A tyrosine, flanked by a proline and a glutamate, sits in a surface loop of ATP phosphoribosyltransferase from Dikarya, the enzyme that begins histidine biosynthesis. That loop and its surroundings are the site for a 76-residue minibinder.

Target sequence: MSPRFRLVFFVPPSAVSACKTAIFSAGAGRYPGQGNYTECCWTTPGTSQFRPGDAANPHIGKVGELETTEEVRVEALCASEDIARQAVEALKKAHPYEQPSYGVYRMENF

Starting binder: GPIEVEGPAGAYETVLRLARERGIDEEALRRSLKIVEPYPGAAAHADARVRYRIAADDPAVSREDREFVARLLRSQ

In silico complex, binder last:
Amino acid sequence: MSPRFRLVFFVPPSAVSACKTAIFSAGAGRYPGQGNYTECCWTTPGTSQFRPGDAANPHIGKVGELETTEEVRVEALCASEDIARQAVEALKKAHPYEQPSYGVYRMENF
Amino acid sequence: GPIEVEGPAGAYETVLRLARERGIDEEALRRSLKIVEPYPGAAAHADARVRYRIAADDPAVSREDREFVARLLRSQ
């Protein structure tokens, strides 16, 4: 049985739709053989936080002060390693940040 | 070459829309136009000043296109 992966990423609300379209076109969010569901994902609005360091340039917020902002957490199945790699590539192309916040997690077959 | 310009974080989607209305390929521009700040959420405050980078590695986005986008970002 091929390993499966869960792609998780964080994105500003205005760019959620573009990023979802990109990863679905790359094959994420598909459950073949069970009604062939597509475009499957979870989205969860939430609050992201960070504390700017003195090396940030340009500085957002005040150095040393905790900042918070709204983002959407998106989760989707990648049914193979190839799909996960393609989905991450598609995400990076669509995402407004040069270095998106994301993770890819291998799923156990219990 | 690549262009770096400062502008409001909330301008990202507006600039993409205006560029598309001028005939610039939106998907290609999304690949080329990035907010440089690497921390999550840094760009979610619409009026926050962020650095944008417009890469020069996609032929669908010409030098003239990159200069037009940079002017839009500066004007926001």

All structures and binding changes here are computed predictions, not measurements.

At the start, binder I35 pairs backbones with target P96 and E98 and rests against the tyrosine between them, Y97. The binder loop that follows reaches target I60, T69 and S101, while the binder's first two helices meet target S14, A18, K93 and P96.

## Design 1: Y12->K/R30->E/A44->T

Binder Y12, in the first helix, lies against target P96. R30, in the second, meets target A18, and loop residue A44 meets target T69. Together the edits appear detrimental to predicted binding, so the starting design remains the running best. The variant has no reliable placement on the target, and no single edit can be blamed.

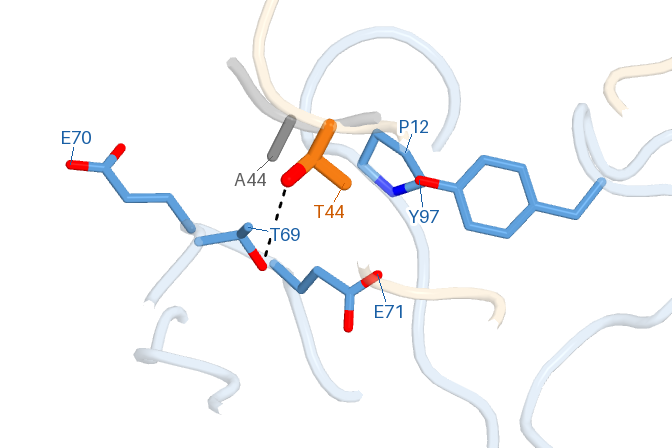
A44->T near target P12, T69 and Y97, with the old side chain gray, the new one orange and target residues blue. Here and below, any dashes link polar atoms that lie close in one sampled model; a bond that most other predictions lack is treated as absent in the text.

## Design 2: L33->T/G41->Q

Binder L33, in the second strand, grazes target P96, and the backbone of loop residue G41 hydrogen-bonds to target T69. The variant's predicted hold is about unchanged, and it is set aside. T33 still grazes P96, while Q41 meets target S48 and E71 and bonds to S101. Binder Y39 and A44 also gain hydrogen bonds, but these additions may only offset the lost bond to T69.

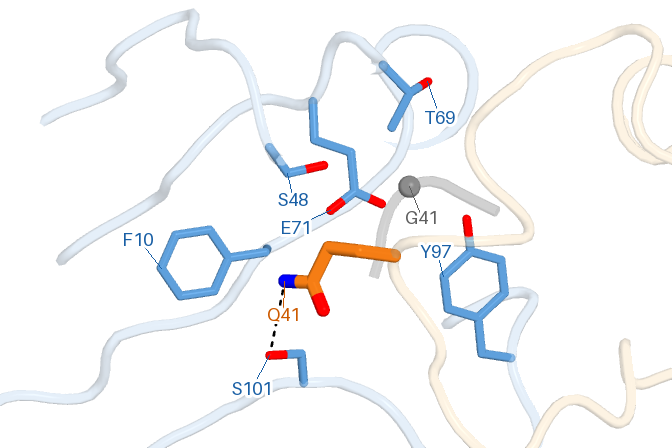
G41->Q with target S48, T69, E71 and S101.

## Design 3: P40->E/A43->M

In the binder loop, P40 touches target S101 and A43 touches target Y97. The modelled interaction is preserved, and the running best stays. M43 spreads across target P12, P96 and Y97. E40 bonds to S101 but brings its negative charge near target E71, which may cancel any gain.

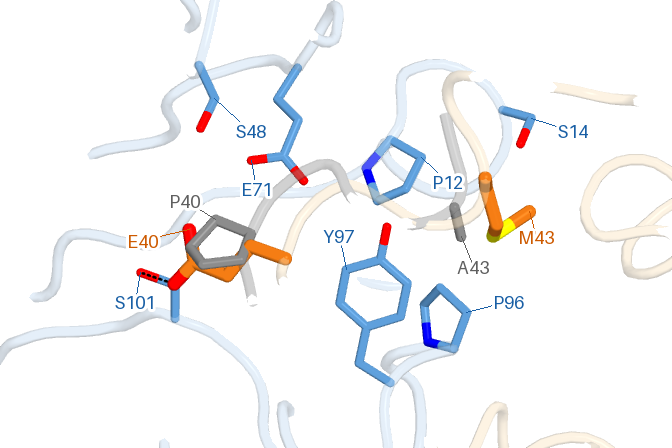
P40->E/A43->M with target P12, E71, Y97 and S101.

## Design 4: R53->Q

Binder R53, in the third strand, forms a salt bridge with target E98. Grafting glutamine onto the running best leaves its predicted grip much the same, and the edit is not kept. Q53 has no lasting contact, but binder P38 now meets target I60 and A44 bonds to target T69, perhaps compensating.

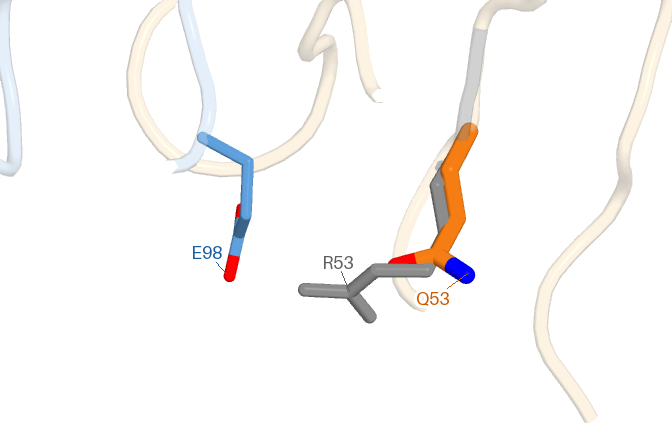
R53->Q beside target E98.

## Design 5: K34->I/E37->Q/A42->I

Binder K34, in the second strand, bonds to the backbone of target K92, K93 and H95 and leans on E98. In the binder loop, E37 rests on target I60, and A42 brushes target F50, I60, T69 and Y97. Predicted affinity comes out even, so the running best stands.

The binder shifts. Its I34 retains only the E98 contact, I42 meets F50, and Q37 lies against target Y97 and Q99, bonding to the Q99 backbone. New loop contacts may balance the loss of the lysine's bonds.

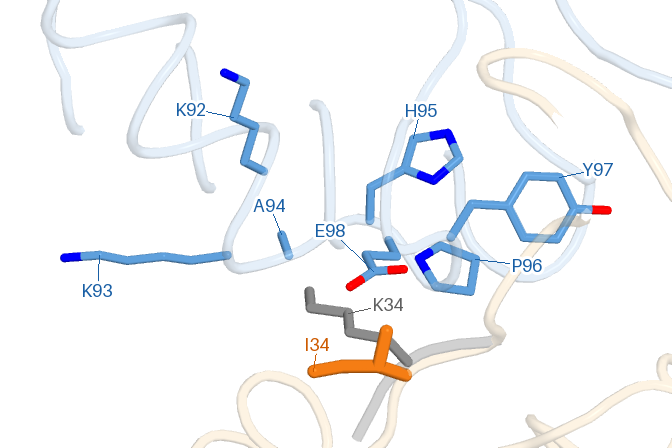
K34->I with target K92, K93, H95 and E98.

## Design 6: A43->V

Binder loop residue A43 sits against target Y97. The edit appears beneficial to predicted binding, and this becomes the running best. V43 keeps the same partner, while binder A44 loses contact with target T69. Valine's branched, nonpolar side chain may cover the aromatic ring better than alanine's methyl group.

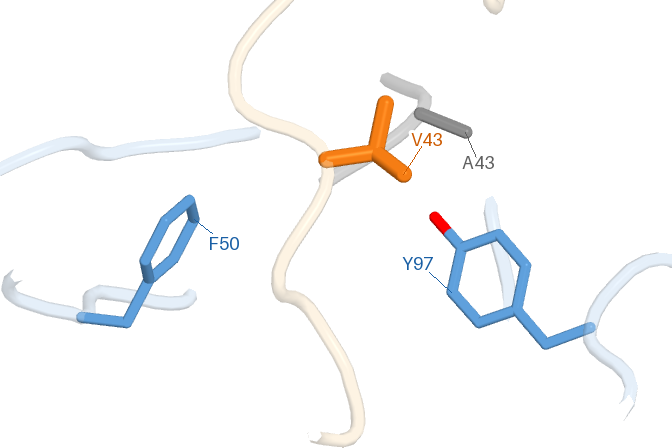
A43->V with target F50 and Y97.

## Design 7: R49->P

Binder R49, in the third strand, only skims target H59 and I60. With proline, the binder's predicted hold is essentially unchanged, and arginine stays. P49 still skims I60, suggesting that the positive charge is dispensable here.

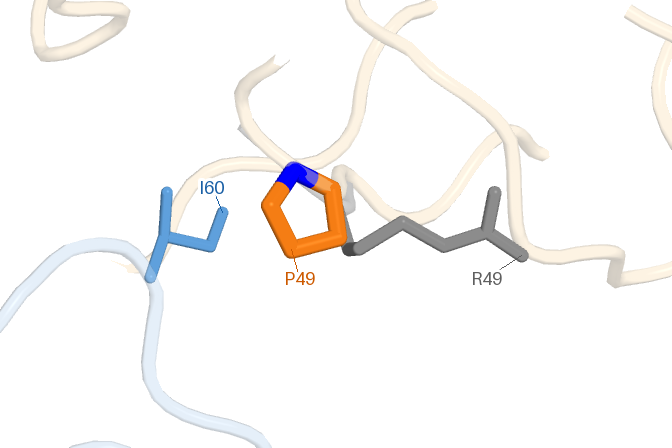
R49->P beside target I60.

## Design 8: R30->A

This edit trims binder R30, which lies against A18 in a target helix. The modelled interaction is greatly weakened, and the edit is dropped. No dependable bound arrangement emerges. Alanine suits helices, so the likelier cause is losing arginine's reach or charge.

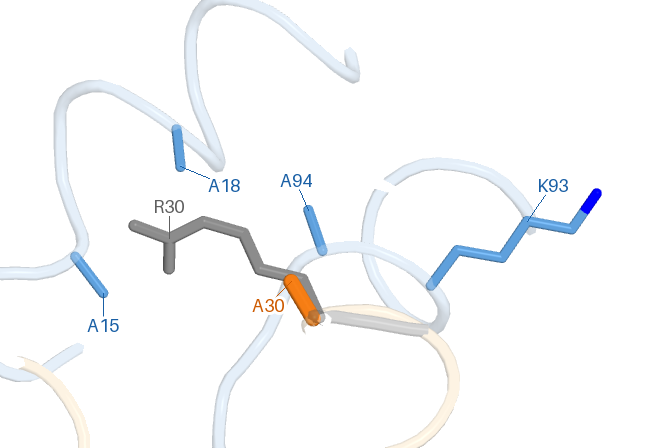
R30->A laid onto the earlier design's pose, with target A15, A18, K93 and A94.

## Design 9: R30->L/V43->A/A44->E

Binder R30, V43 and A44 touch target A18, Y97 and F50, respectively. Grafting these edits onto the running best sharply loosens its predicted grip, so none is kept. The binder cannot be placed with confidence. Losing R30 and undoing the valine are both plausible causes, though neither can be separated from the new glutamate.

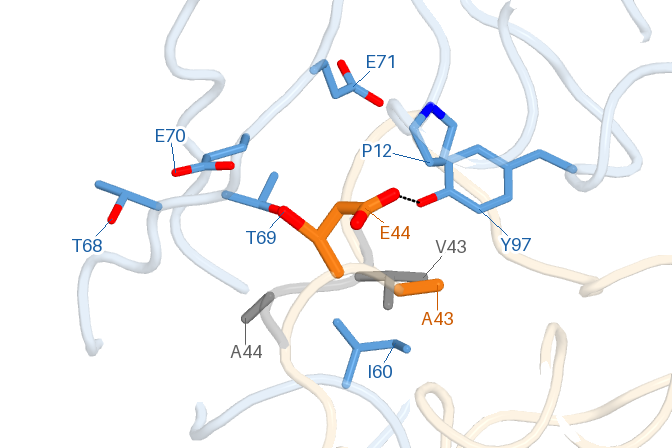
V43->A/A44->E with target T69, E71 and Y97.

## Design 10: R49->T

Threonine replaces binder R49 at its glancing contact with target H59 and I60. Predicted affinity comes out far behind the running best, and the edit is discarded. The variant has no convincing docked position. Since proline is tolerated here, the contacts do not explain this result.

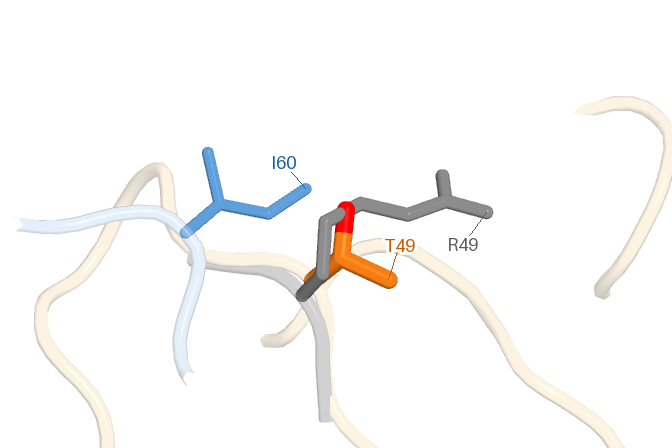
R49->T laid onto the earlier design's pose, beside target I60.

## Design 11: A48->I

Binder loop residue A48 lightly touches target I60. Enlarging it appears detrimental to predicted binding, so alanine stays. I48 presses against I60, and binder V43 gains contact with target P12. The extra bulk may strain the loop, though the contacts themselves show no cause.

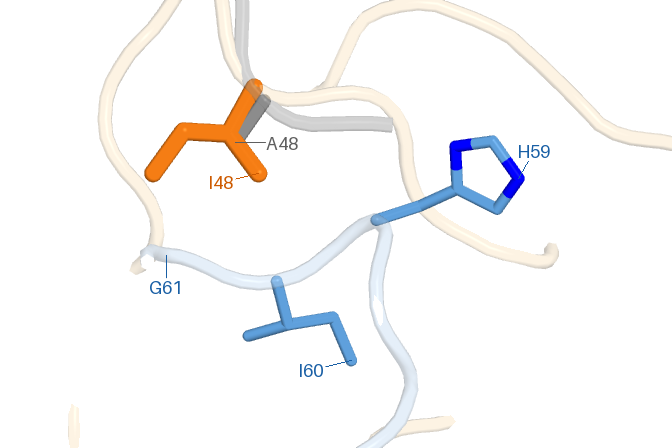
A48->I with target H59, I60 and G61.

## Design 12: R30->G

Glycine removes the side chain that binder R30 rests on target A18. The predicted hold is much weaker, and the running best stands. The binder finds no clear seat. Glycine can destabilize a helix, but the similar result with alanine points toward the missing arginine.

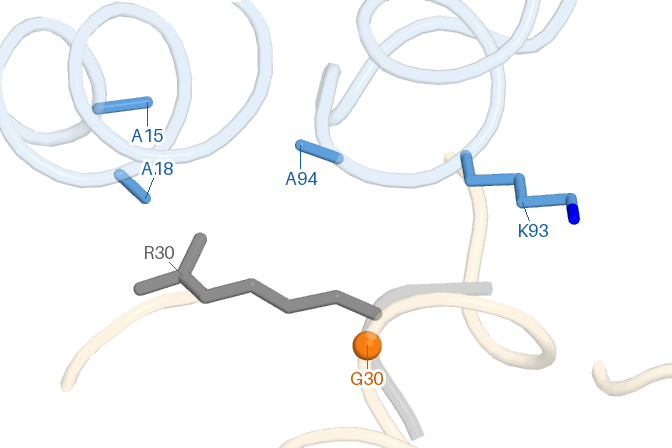
R30->G with target A15, A18, K93 and A94.

## Design 13: R30->N

A short, neutral amide takes the place of binder R30 opposite target A18. The computed interaction is severely weakened, and the edit is left behind. Again the placement is uncertain, suggesting that polarity alone cannot substitute for arginine.

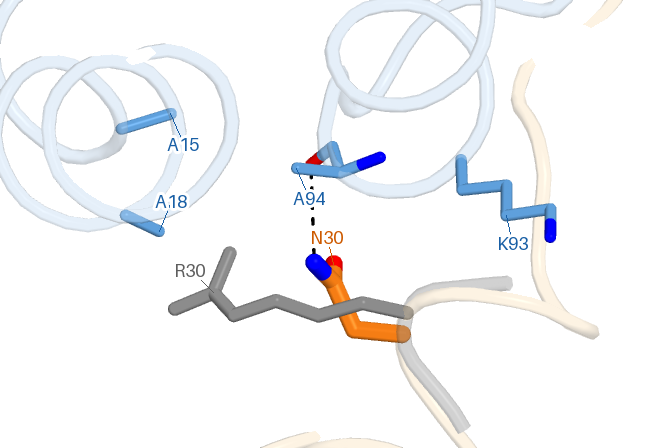
R30->N with target A15, A18, K93 and A94.

## Design 14: R30->E

Glutamate reverses the charge of binder R30, beside target A18, while keeping some of its length. Grafting it in greatly loosens the predicted grip, so R30 stays. No trustworthy complex forms. Arginine's length, its positive charge or both probably matter, although contact with a small alanine hardly explains such sensitivity.

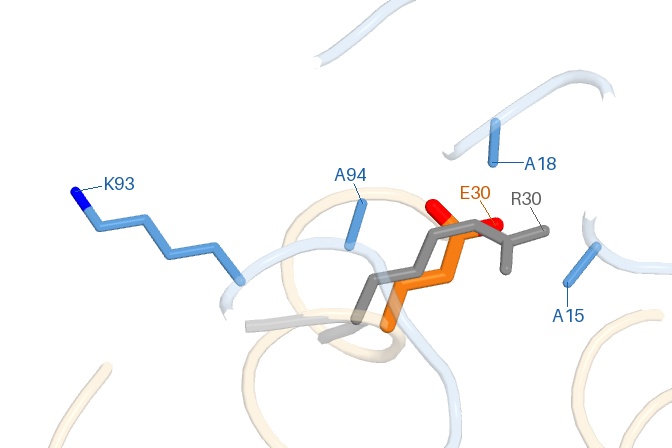
R30->E with target A15, A18, K93 and A94.

## Design 15: E13->D/E37->Q

Binder E13, in the first helix, lies against target S14, and E37 just reaches target Q99 in the running best. Predicted affinity comes out far ahead, and both edits are carried forward.

The shorter D13 hydrogen-bonds to S14. Q37 settles against target Y97 and Q99 and bonds to the Q99 backbone. An amide can donate a hydrogen bond where a carboxylate cannot, and removing a negative charge near target E98 may also help. Still, E37->Q brings no net gain among the edits of design 5, and neither edit here is tested alone.

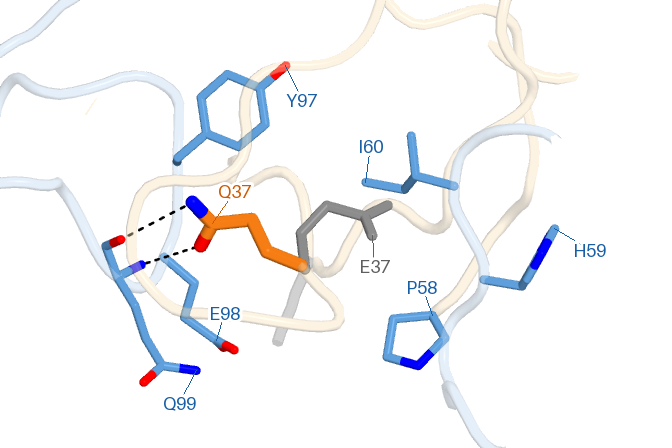
E37->Q with target I60, Y97, E98 and Q99.

## Design 16: E6->I/Q37->N/R51->L

Binder E6, in the first strand, has no stable target contact. Q37 engages target Y97 and Q99, and R51, in the third strand, grazes target P58. The edits appear beneficial to predicted binding and join the running best.

N37 keeps the glutamine's contacts and also bonds to Q99 through its own backbone. Binder V36 gains contact with target E98, while G41 loses a backbone bond to Q99. Neither I6 nor L51 steadily touches the target. The shorter amide may draw the loop closer, but indirect effects of the other edits remain possible.

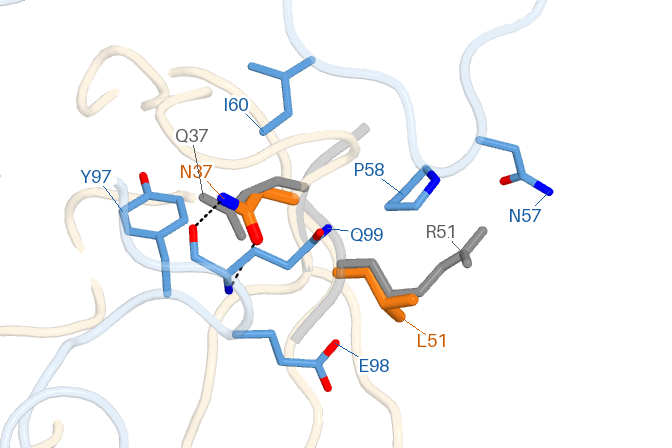
Q37->N/R51->L with target P58, Y97, E98 and Q99.

## What this target wants

Design 16 is the best overall, with a confidently modelled interface and predicted binding far better than at the start. It carries E6->I/E13->D/E37->N/A43->V/R51->L.

Final binder: GPIEVIGPAGAYDTVLRLARERGIDEEALRRSLKIVNPYPGAVAHADARVLYRIAADDPAVSREDREFVARLLRSQ

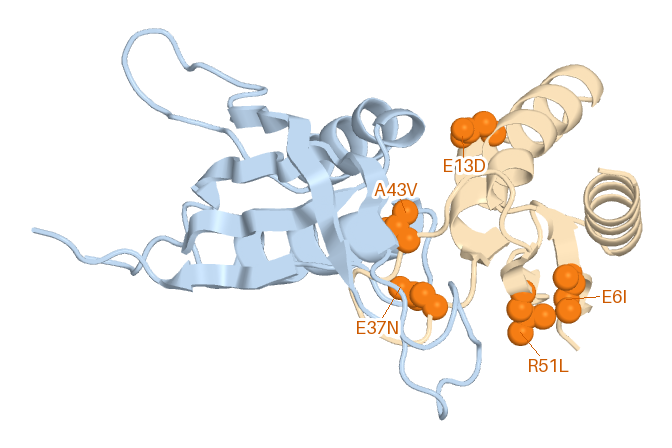
The final complex, with the target pale blue, the binder pale orange and side chains that differ from the start as orange spheres.

The predictions favor a binder that follows the target loop around Y97, with binder I35 pairing backbones with target P96 and E98. They favor a compact, branched hydrophobic residue at binder position 43, against Y97. They also favor a neutral amide at 37, bonding to target Q99, in combination with aspartate at 13, bonding to target S14. Binder K34 and R53 add polar contacts, though each is replaced in a variant without a net predicted loss.

Above all, the predictions favor keeping arginine at binder position 30, against target A18, since every variant lacking it falls behind. They also argue against isoleucine at 48 and threonine at 49, near target I60, where even lightly touching positions can be costly to edit.